The target was a TY-Chap central domain-containing protein from Myxococcota: MTLFDDGREANIKSTIAMVEDVLHELGHEVAASRSEPSDGEQRAWQVEHGSATVRIGMGERGGVSNLRVVSTVMTLDPSAEVVALLRRLLELNRTTLRSAAFALEGDYVQIVAERPTLDLDRSEVLDLIRRIEKYADDLDDELVAQFGGKLGRI

The starting design was a 77-residue helical minibinder: MSAYEQALAIAKEALRLAEEGKLDEEDKERLGERAEKLYNETGIGSLLRLKELVEMNNISAIKAFVAKFKRKVERAQ

Predicted structure:
């Protein structure tokens, strides 16, 4: 085992411990929050906050470990006023979201934030997760009411 | 009573029962049906999510619903 492998493993273990400590502070049951990793993730969690389902994933991309937090706010369907919705999402990215952005994955409208885990501290992990929870929970009903679609990941 | 005031009442009752350890299957069905009926009347999509969380007895997520609906009630005033 090389010195670089030791440092990388320590960073991964430290980040997992930080995430789980933050989830416990936020009132989630940590064991129940653990989820099967997917799509190149090494660890994953899923929690519920109000109407929002939030997925936290940790994985490497290009040799860099990242923590990614995602919440699907709504699913597009034929009822959706897509052009008007997309304009509004871009406006919210500019005016309202801080260190996070609306994005699409197929028909899923998501709020996404991602951080490298190097030098990531506990308060930053707390802020990242809490922010996505709040944005998704605050905005989901309003967007569906105004533009159609279905709330959450369908 | 406004739509969000009605939603808040459902969430508060669910939270109270869950925190007391008294949210049994009969109460889950009753509160879930109230949430679904209100969804059908108002189009507030998160009420279907509340029904799911009540069925799961997820206390922390139900607490967040109470806070969400309180904020919605305050903004409507």
């Amino acid at each position: 085992m090389t010195l670089f492998d030791d440092g990388r493993e320590a960073n991964i273990k430290s980040t997992i411990a930080m995430v789980e400590d933050v989830l416990h502070e936020l009132g989630h049951e940590v064991a129940a929050s653990r989820s099967e990793p997917s799509d190149g993730e090494q660890r994953a969690w899923q929690v519920e906050h109000g109407s929002a389902t939030v997925r936290i994933g940790m994985g490497e991309r290009g040799g860099v470990s990242n923590l990614r937090v995602v919440s699907t706010v709504m699913t597009l369907d034929p009822s959706a006023e897509v052009v008007a919705l997309l304009r509004r999402l871009l406006e919210l990215n500019r005016t309202t979201l801080r260190s996070a952005a609306f994005a699409l994955e197929g028909d899923y409208v998501q709020i996404v934030a991602e951080r490298p885990t190097l030098d990531l501290d506990r308060s930053e992990v707390l802020d990242l997760i809490r922010r996505i929870e709040k944005y998704a929970d605050d905005l989901d009903d309003e967007l569906v009411a105004q533009f159609g679609g279905k709330l959450g990941r369908i | 009573m406004s739509a969000y005031e009605q939603a808040l009442a459902i969430a508060k009752e669910a939270l109270r029962l869950a925190e007391e350890g008294k949210l049994d299957e009969e109460d889950k069905e009753r509160l879930g049906e109230r949430a679904e009926k209100l969804y059908n009347e108002t189009g507030i999509g998160s009420l279907l999510r509340l029904k799911e969380l009540v069925e799961m007895n997820n206390i922390s997520a139900i607490k967040a619903f109470v806070a969400k609906f309180k904020r919605k009630v305050e903004r409507a005033q």

The target site combined a largely acidic helical surface (D137, D138, D141 and E142), a strand-loop-strand segment from E48 to T53, and a loop carrying L151. The binder faced it with its third and fourth helices. All structures and outcomes here came from computation, and no affinity was measured.

The first design changed binder I44->K and R71->T, which appeared to leave predicted affinity far lower than at the start. No reliable pose emerged. I44 had only grazed target D141, whereas R71 had formed salt bridges with target D137 and D138. A short, neutral threonine cannot replace those, though either mutation could have been responsible.

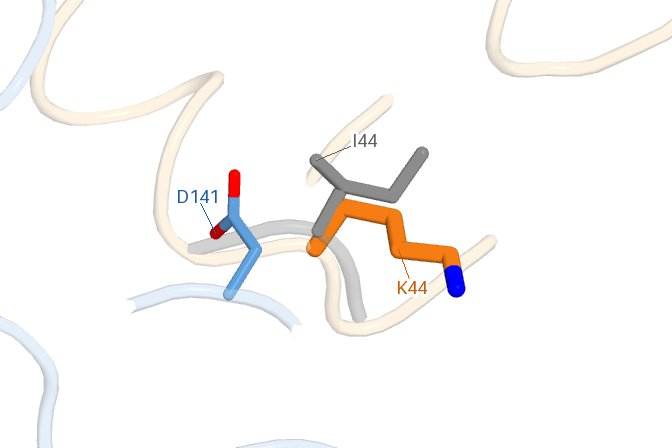
Binder I44->K near target D141, laid onto the earlier pose, with the old side chain gray, the new one orange and target residues blue. Throughout, dashed lines are the polar contacts of just the one model drawn; the description keeps to bonds found in a majority of the models.

For binder R49->Q with R75->L, the predicted effect on affinity was strongly detrimental. The binder had no convincing placement. R49 had paired with target E48 and R75 with target E142, so losing positive charge against an acidic site was a plausible cause.

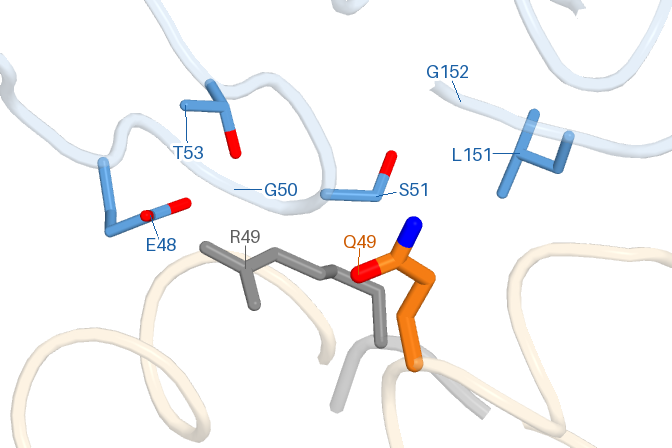
Binder R49->Q among target E48, G50, S51 and T53.

Binder S46->A and S60->A were evaluated together, and the computed verdict was very unfavorable. The pose became uncertain. S46 had hydrogen-bonded to target D141 and S60 to the backbone of target G27, using hydroxyl groups that alanine lacks.

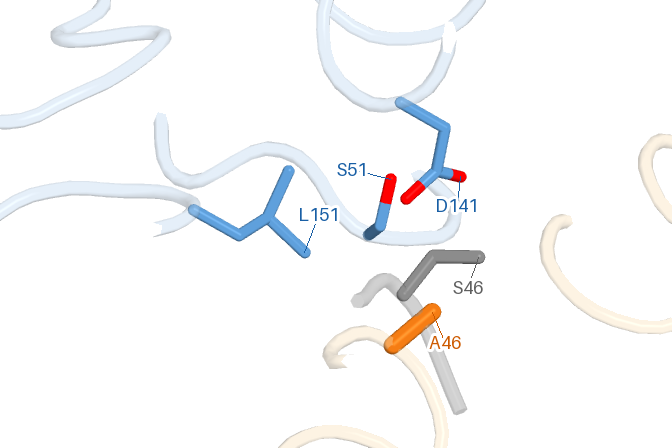
Binder S46->A beside target S51, D141 and L151.

Binder R49->K with E55->A seemed to leave predicted affinity much higher. Like arginine, the lysine formed a salt bridge with target E48, rested on S51 and hydrogen-bonded to T53. Binder position 55 had no lasting target contact before or after, so the contacts did not explain the gain. Both mutations were carried forward in the best design so far.

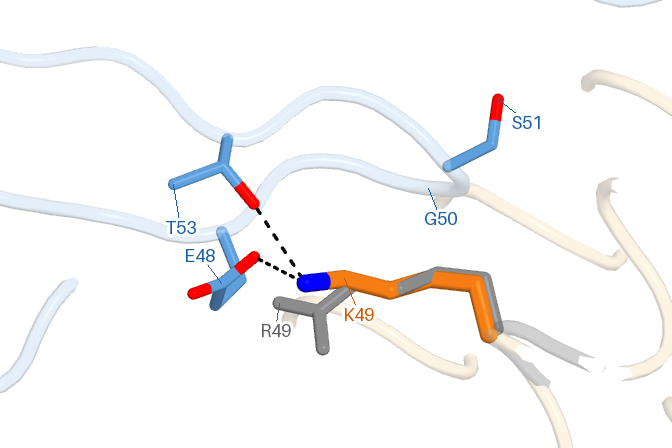
Binder R49->K among target E48, G50, S51 and T53.

The expected effect of binder K49->Q and L53->A on affinity was severely detrimental compared with that new best. No dependable pose remained. Glutamine can hydrogen-bond but cannot supply lysine's salt bridge to target E48, and alanine shortened the leucine that had lain against that same glutamate.

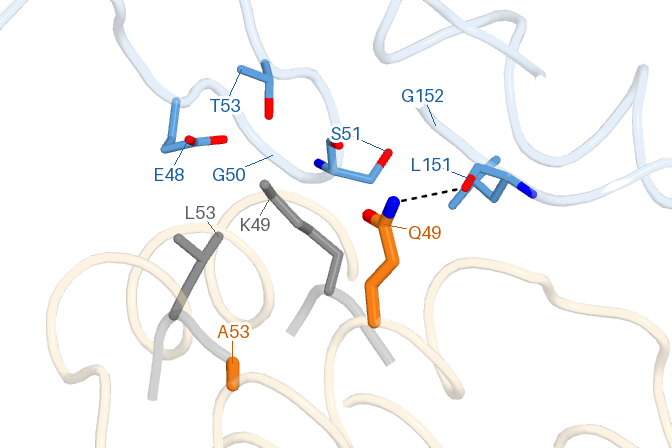
Binder K49->Q and L53->A near target E48, S51 and T53.

With binder K49->L and A61->Q, the binding prediction was unfavorable. The binder adopted a different pose, with L49 against target A10 and N11 and Q61 against target D6. Previously, K49 had engaged target E48, S51 and T53, while A61 had touched E48 and shared a backbone hydrogen bond with target G50. Lost charge or added bulk may have displaced it.

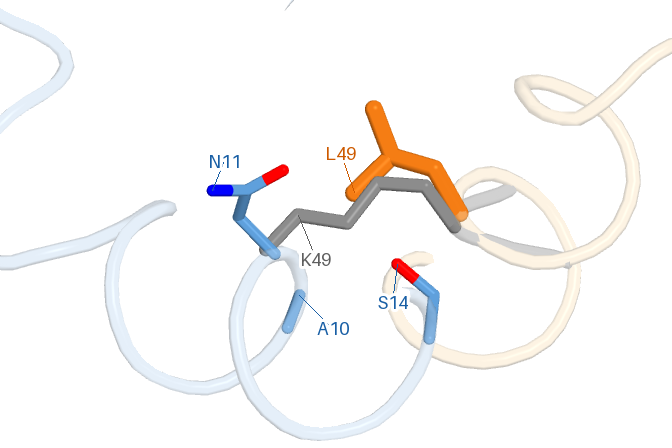
Binder K49->L near target A10, N11 and S14, with the old binder laid onto the new pose.

Binder G45->F and S46->Y apparently left modelled affinity far lower. No pose could be trusted. Both original residues had hydrogen-bonded to target D141 through their backbones, a close approach that probably left little room for aromatic rings.

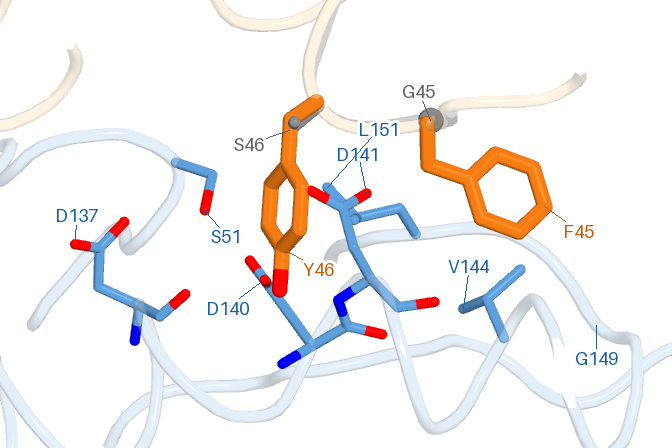
Binder G45->F and S46->Y near target S51, D141, V144 and L151, laid onto the earlier pose.

For binder G32->A with K49->R, the predicted effect was also strongly detrimental. The restored arginine kept lysine's contacts with target E48, S51 and T53, and position 32, in the binder's second helix, stayed clear of the target. The contacts offered no explanation. The result hinted that lysine suited position 49 better, but neither comparison with arginine isolated that swap.

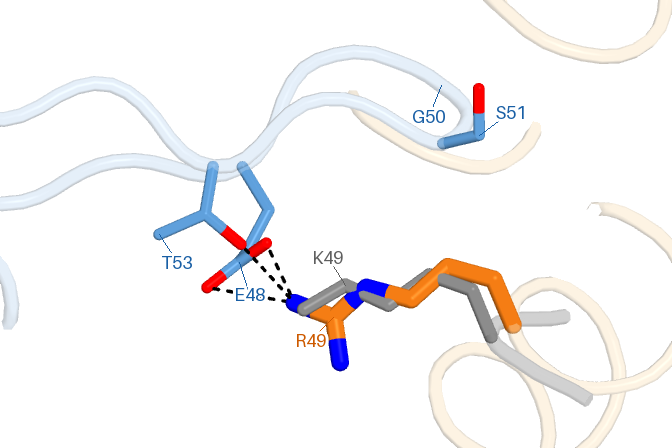
Binder K49->R among target E48, G50, S51 and T53.

Binder A64->V and R71->W received a very unfavorable binding prediction. The complex had no well-defined arrangement. A64 had sat against target H49, where a branched valine might fit awkwardly, and tryptophan gave up R71's attraction to target D137 and D138.

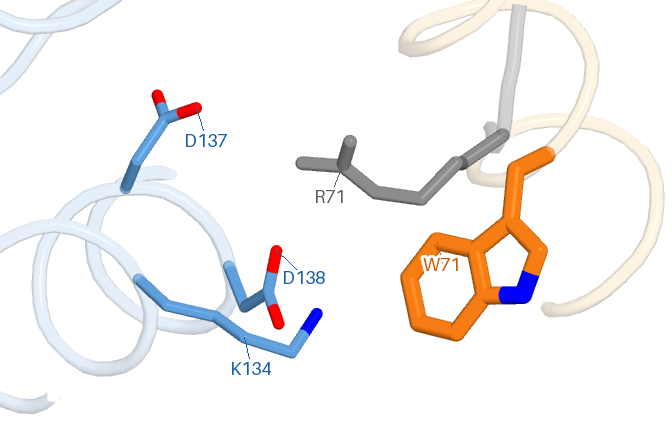
Binder R71->W beside target K134, D137 and D138.

Binder F65->I with K68->R seemed to lower predicted affinity sharply. Again, no credible pose appeared. F65 had covered target G50 and S51. K68 had hydrogen-bonded to target S51 and the backbone of D137 while forming salt bridges with D137, D140 and D141. Arginine keeps the charge, but its broad, flat tip may not fit a network arranged around lysine's compact amino group.

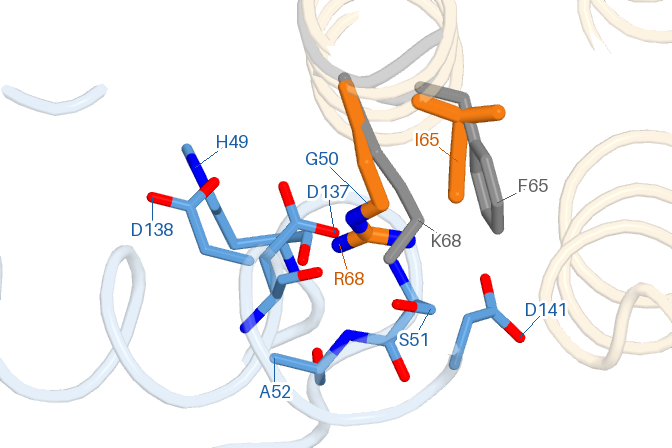
Binder F65->I and K68->R near target G50, S51, D137 and D141, laid onto the earlier pose.

The computed effect of binder F65->I with F69->Y on affinity was beneficial. Isoleucine preserved the packing on target G50 and S51, and Y69 brushed target D141, where phenylalanine had made no persistent contact. Such small differences did not clearly account for the gain, but they made K68->R the likelier problem in the previous design. I65 and Y69 joined the best design so far.

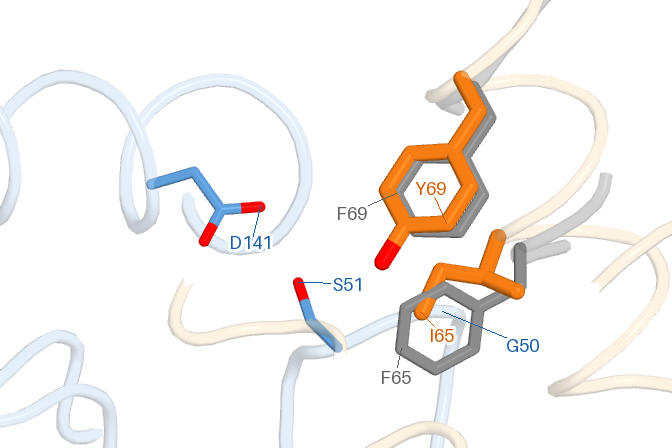
Binder F65->I and F69->Y with target G50, S51 and D141.

For binder G45->I and S60->A, the call on predicted binding was very unfavorable. I45 nestled against target D141, V144, A145 and L151, but glycine's backbone hydrogen bond to D141 was gone. A60 lost serine's bond to target G27 and only skimmed target E48. The added hydrophobic contact apparently did not make up for these losses.

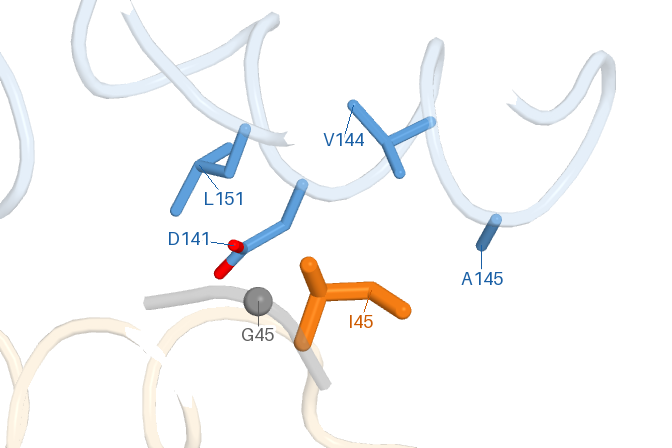
Binder G45->I against target D141, V144, A145 and L151.

Binder Y4->L and G45->L appeared to leave expected affinity much lower. The binder's position was unresolved. Y4, in the first helix, had made only glancing contact with target D141, so suspicion fell more on placing a bulky side chain where G45's backbone had met that aspartate.

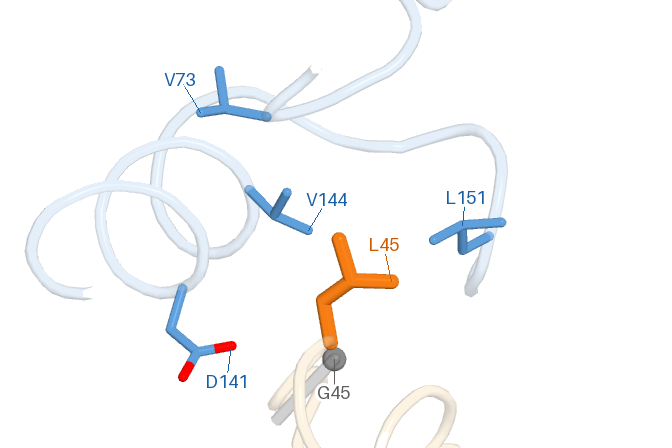
Binder G45->L near target V73, D141, V144 and L151.

The modelled effect of binder Y39->D with A64->L was heavily detrimental. L64 extended alanine's packing on target H49 to G50, but the hydrogen bonds from binder S60 to target G27 and binder A61 to target G50 disappeared. Leucine may have nudged the helix away. Position 39 made no stable target contact either way, although aspartate there could have disturbed the binder's own fold.

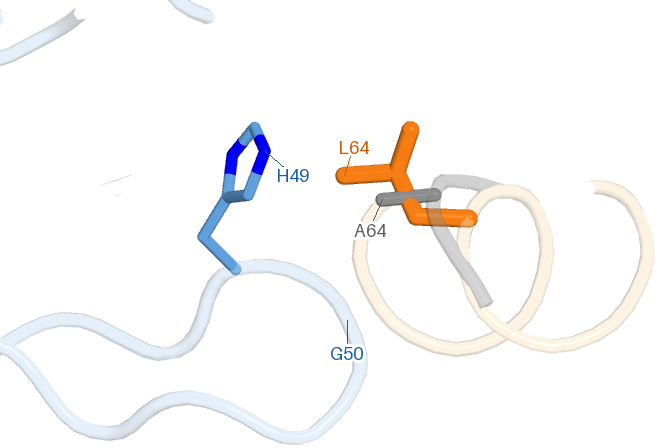
Binder A64->L against target H49 and G50.

Binder Y4->L paired with K68->R was judged very unfavorable for predicted binding. No reliable pose was found. Y4's light touch on target D141 seemed less important than K68's network around target S51, D137, D140 and D141. Still, both mutations had appeared in earlier poorly rated pairs, and neither was tested alone.

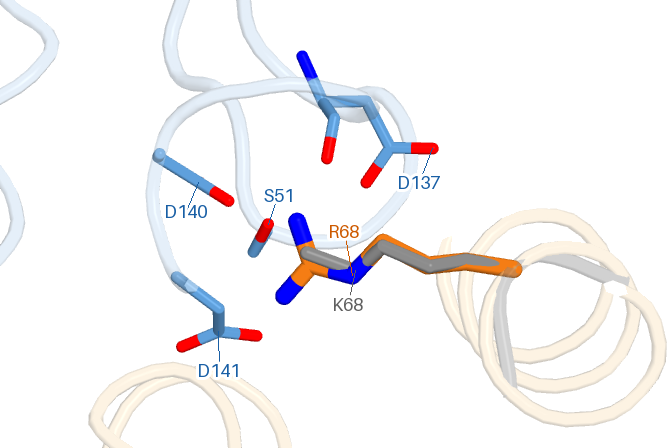
Binder K68->R near target S51, D137, D140 and D141, laid onto the earlier pose.

Binder A64->Q and I65->L seemed to leave predicted affinity higher. Where alanine had touched only target H49, Q64 lay along E48, H49 and G50 and hydrogen-bonded to G50's backbone, something valine and leucine side chains cannot do. L65 kept contact with target S51 but left G50.

The pose shifted too. Binder K49 traded packing on target S51 for a hydrogen bond to its backbone, and binder K68 settled against target G50 and S51. Binder L53 left target E48, and binder S60 lost its bond to target G27. The closer engagement of the loop may have outweighed those losses, and both mutations were kept.

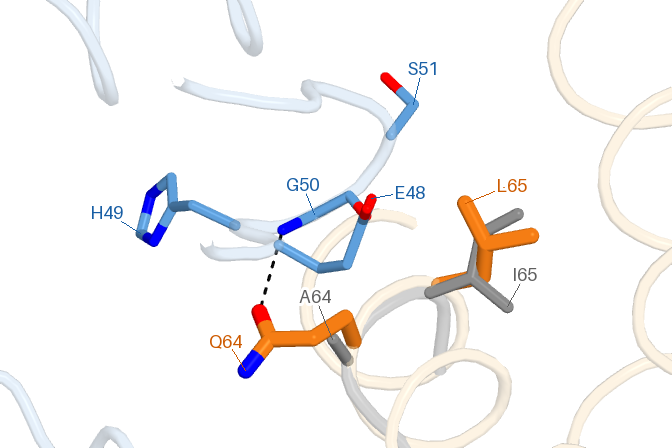
Binder A64->Q and I65->L near target E48, H49, G50 and S51, with the old binder laid onto the new pose.

That was the best design overall, carrying R49->K, E55->A, A64->Q, F65->L and F69->Y. It had a confidently modelled interface and was predicted to bind far better than the start: MSAYEQALAIAKEALRLAEEGKLDEEDKERLGERAEKLYNETGIGSLLKLKELVAMNNISAIKQLVAKYKRKVERAQ

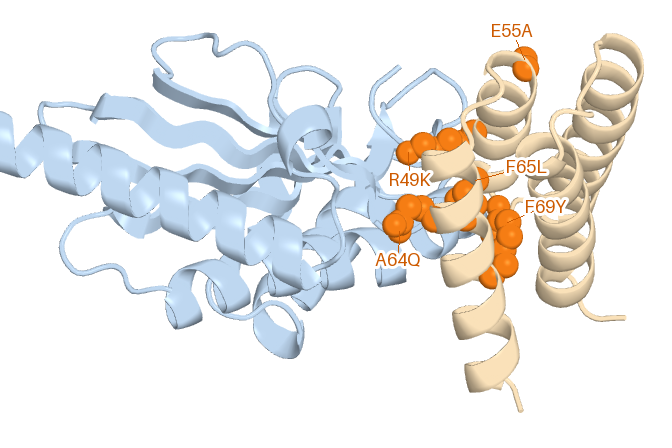
The final complex, with the target pale blue, the binder pale orange and side chains that differ from the start as orange spheres.

Because mutations always came in pairs, the lessons remain inferences. The predictions favored positive charge facing the target's acids: lysine at binder position 49 for target E48, and lysine at 68 for target D137, D140 and D141. Binder R71, K72 and R75 continued that pattern, finally pairing with target D137, E142 and D138, respectively. They also favored a small glycine and serine at binder positions 45 and 46, where the backbone met target D141. At the target's G50-S51 loop, they preferred a hydrogen-bonding glutamine at binder position 64 beside an aliphatic residue at 65.

The predictions disfavored designs that neutralized the basic residues, put arginine at binder position 68, added bulk at 45 or 46, or placed valine or leucine at 64. On this target, well-placed charges and hydrogen bonds appeared to matter more than extra hydrophobic surface.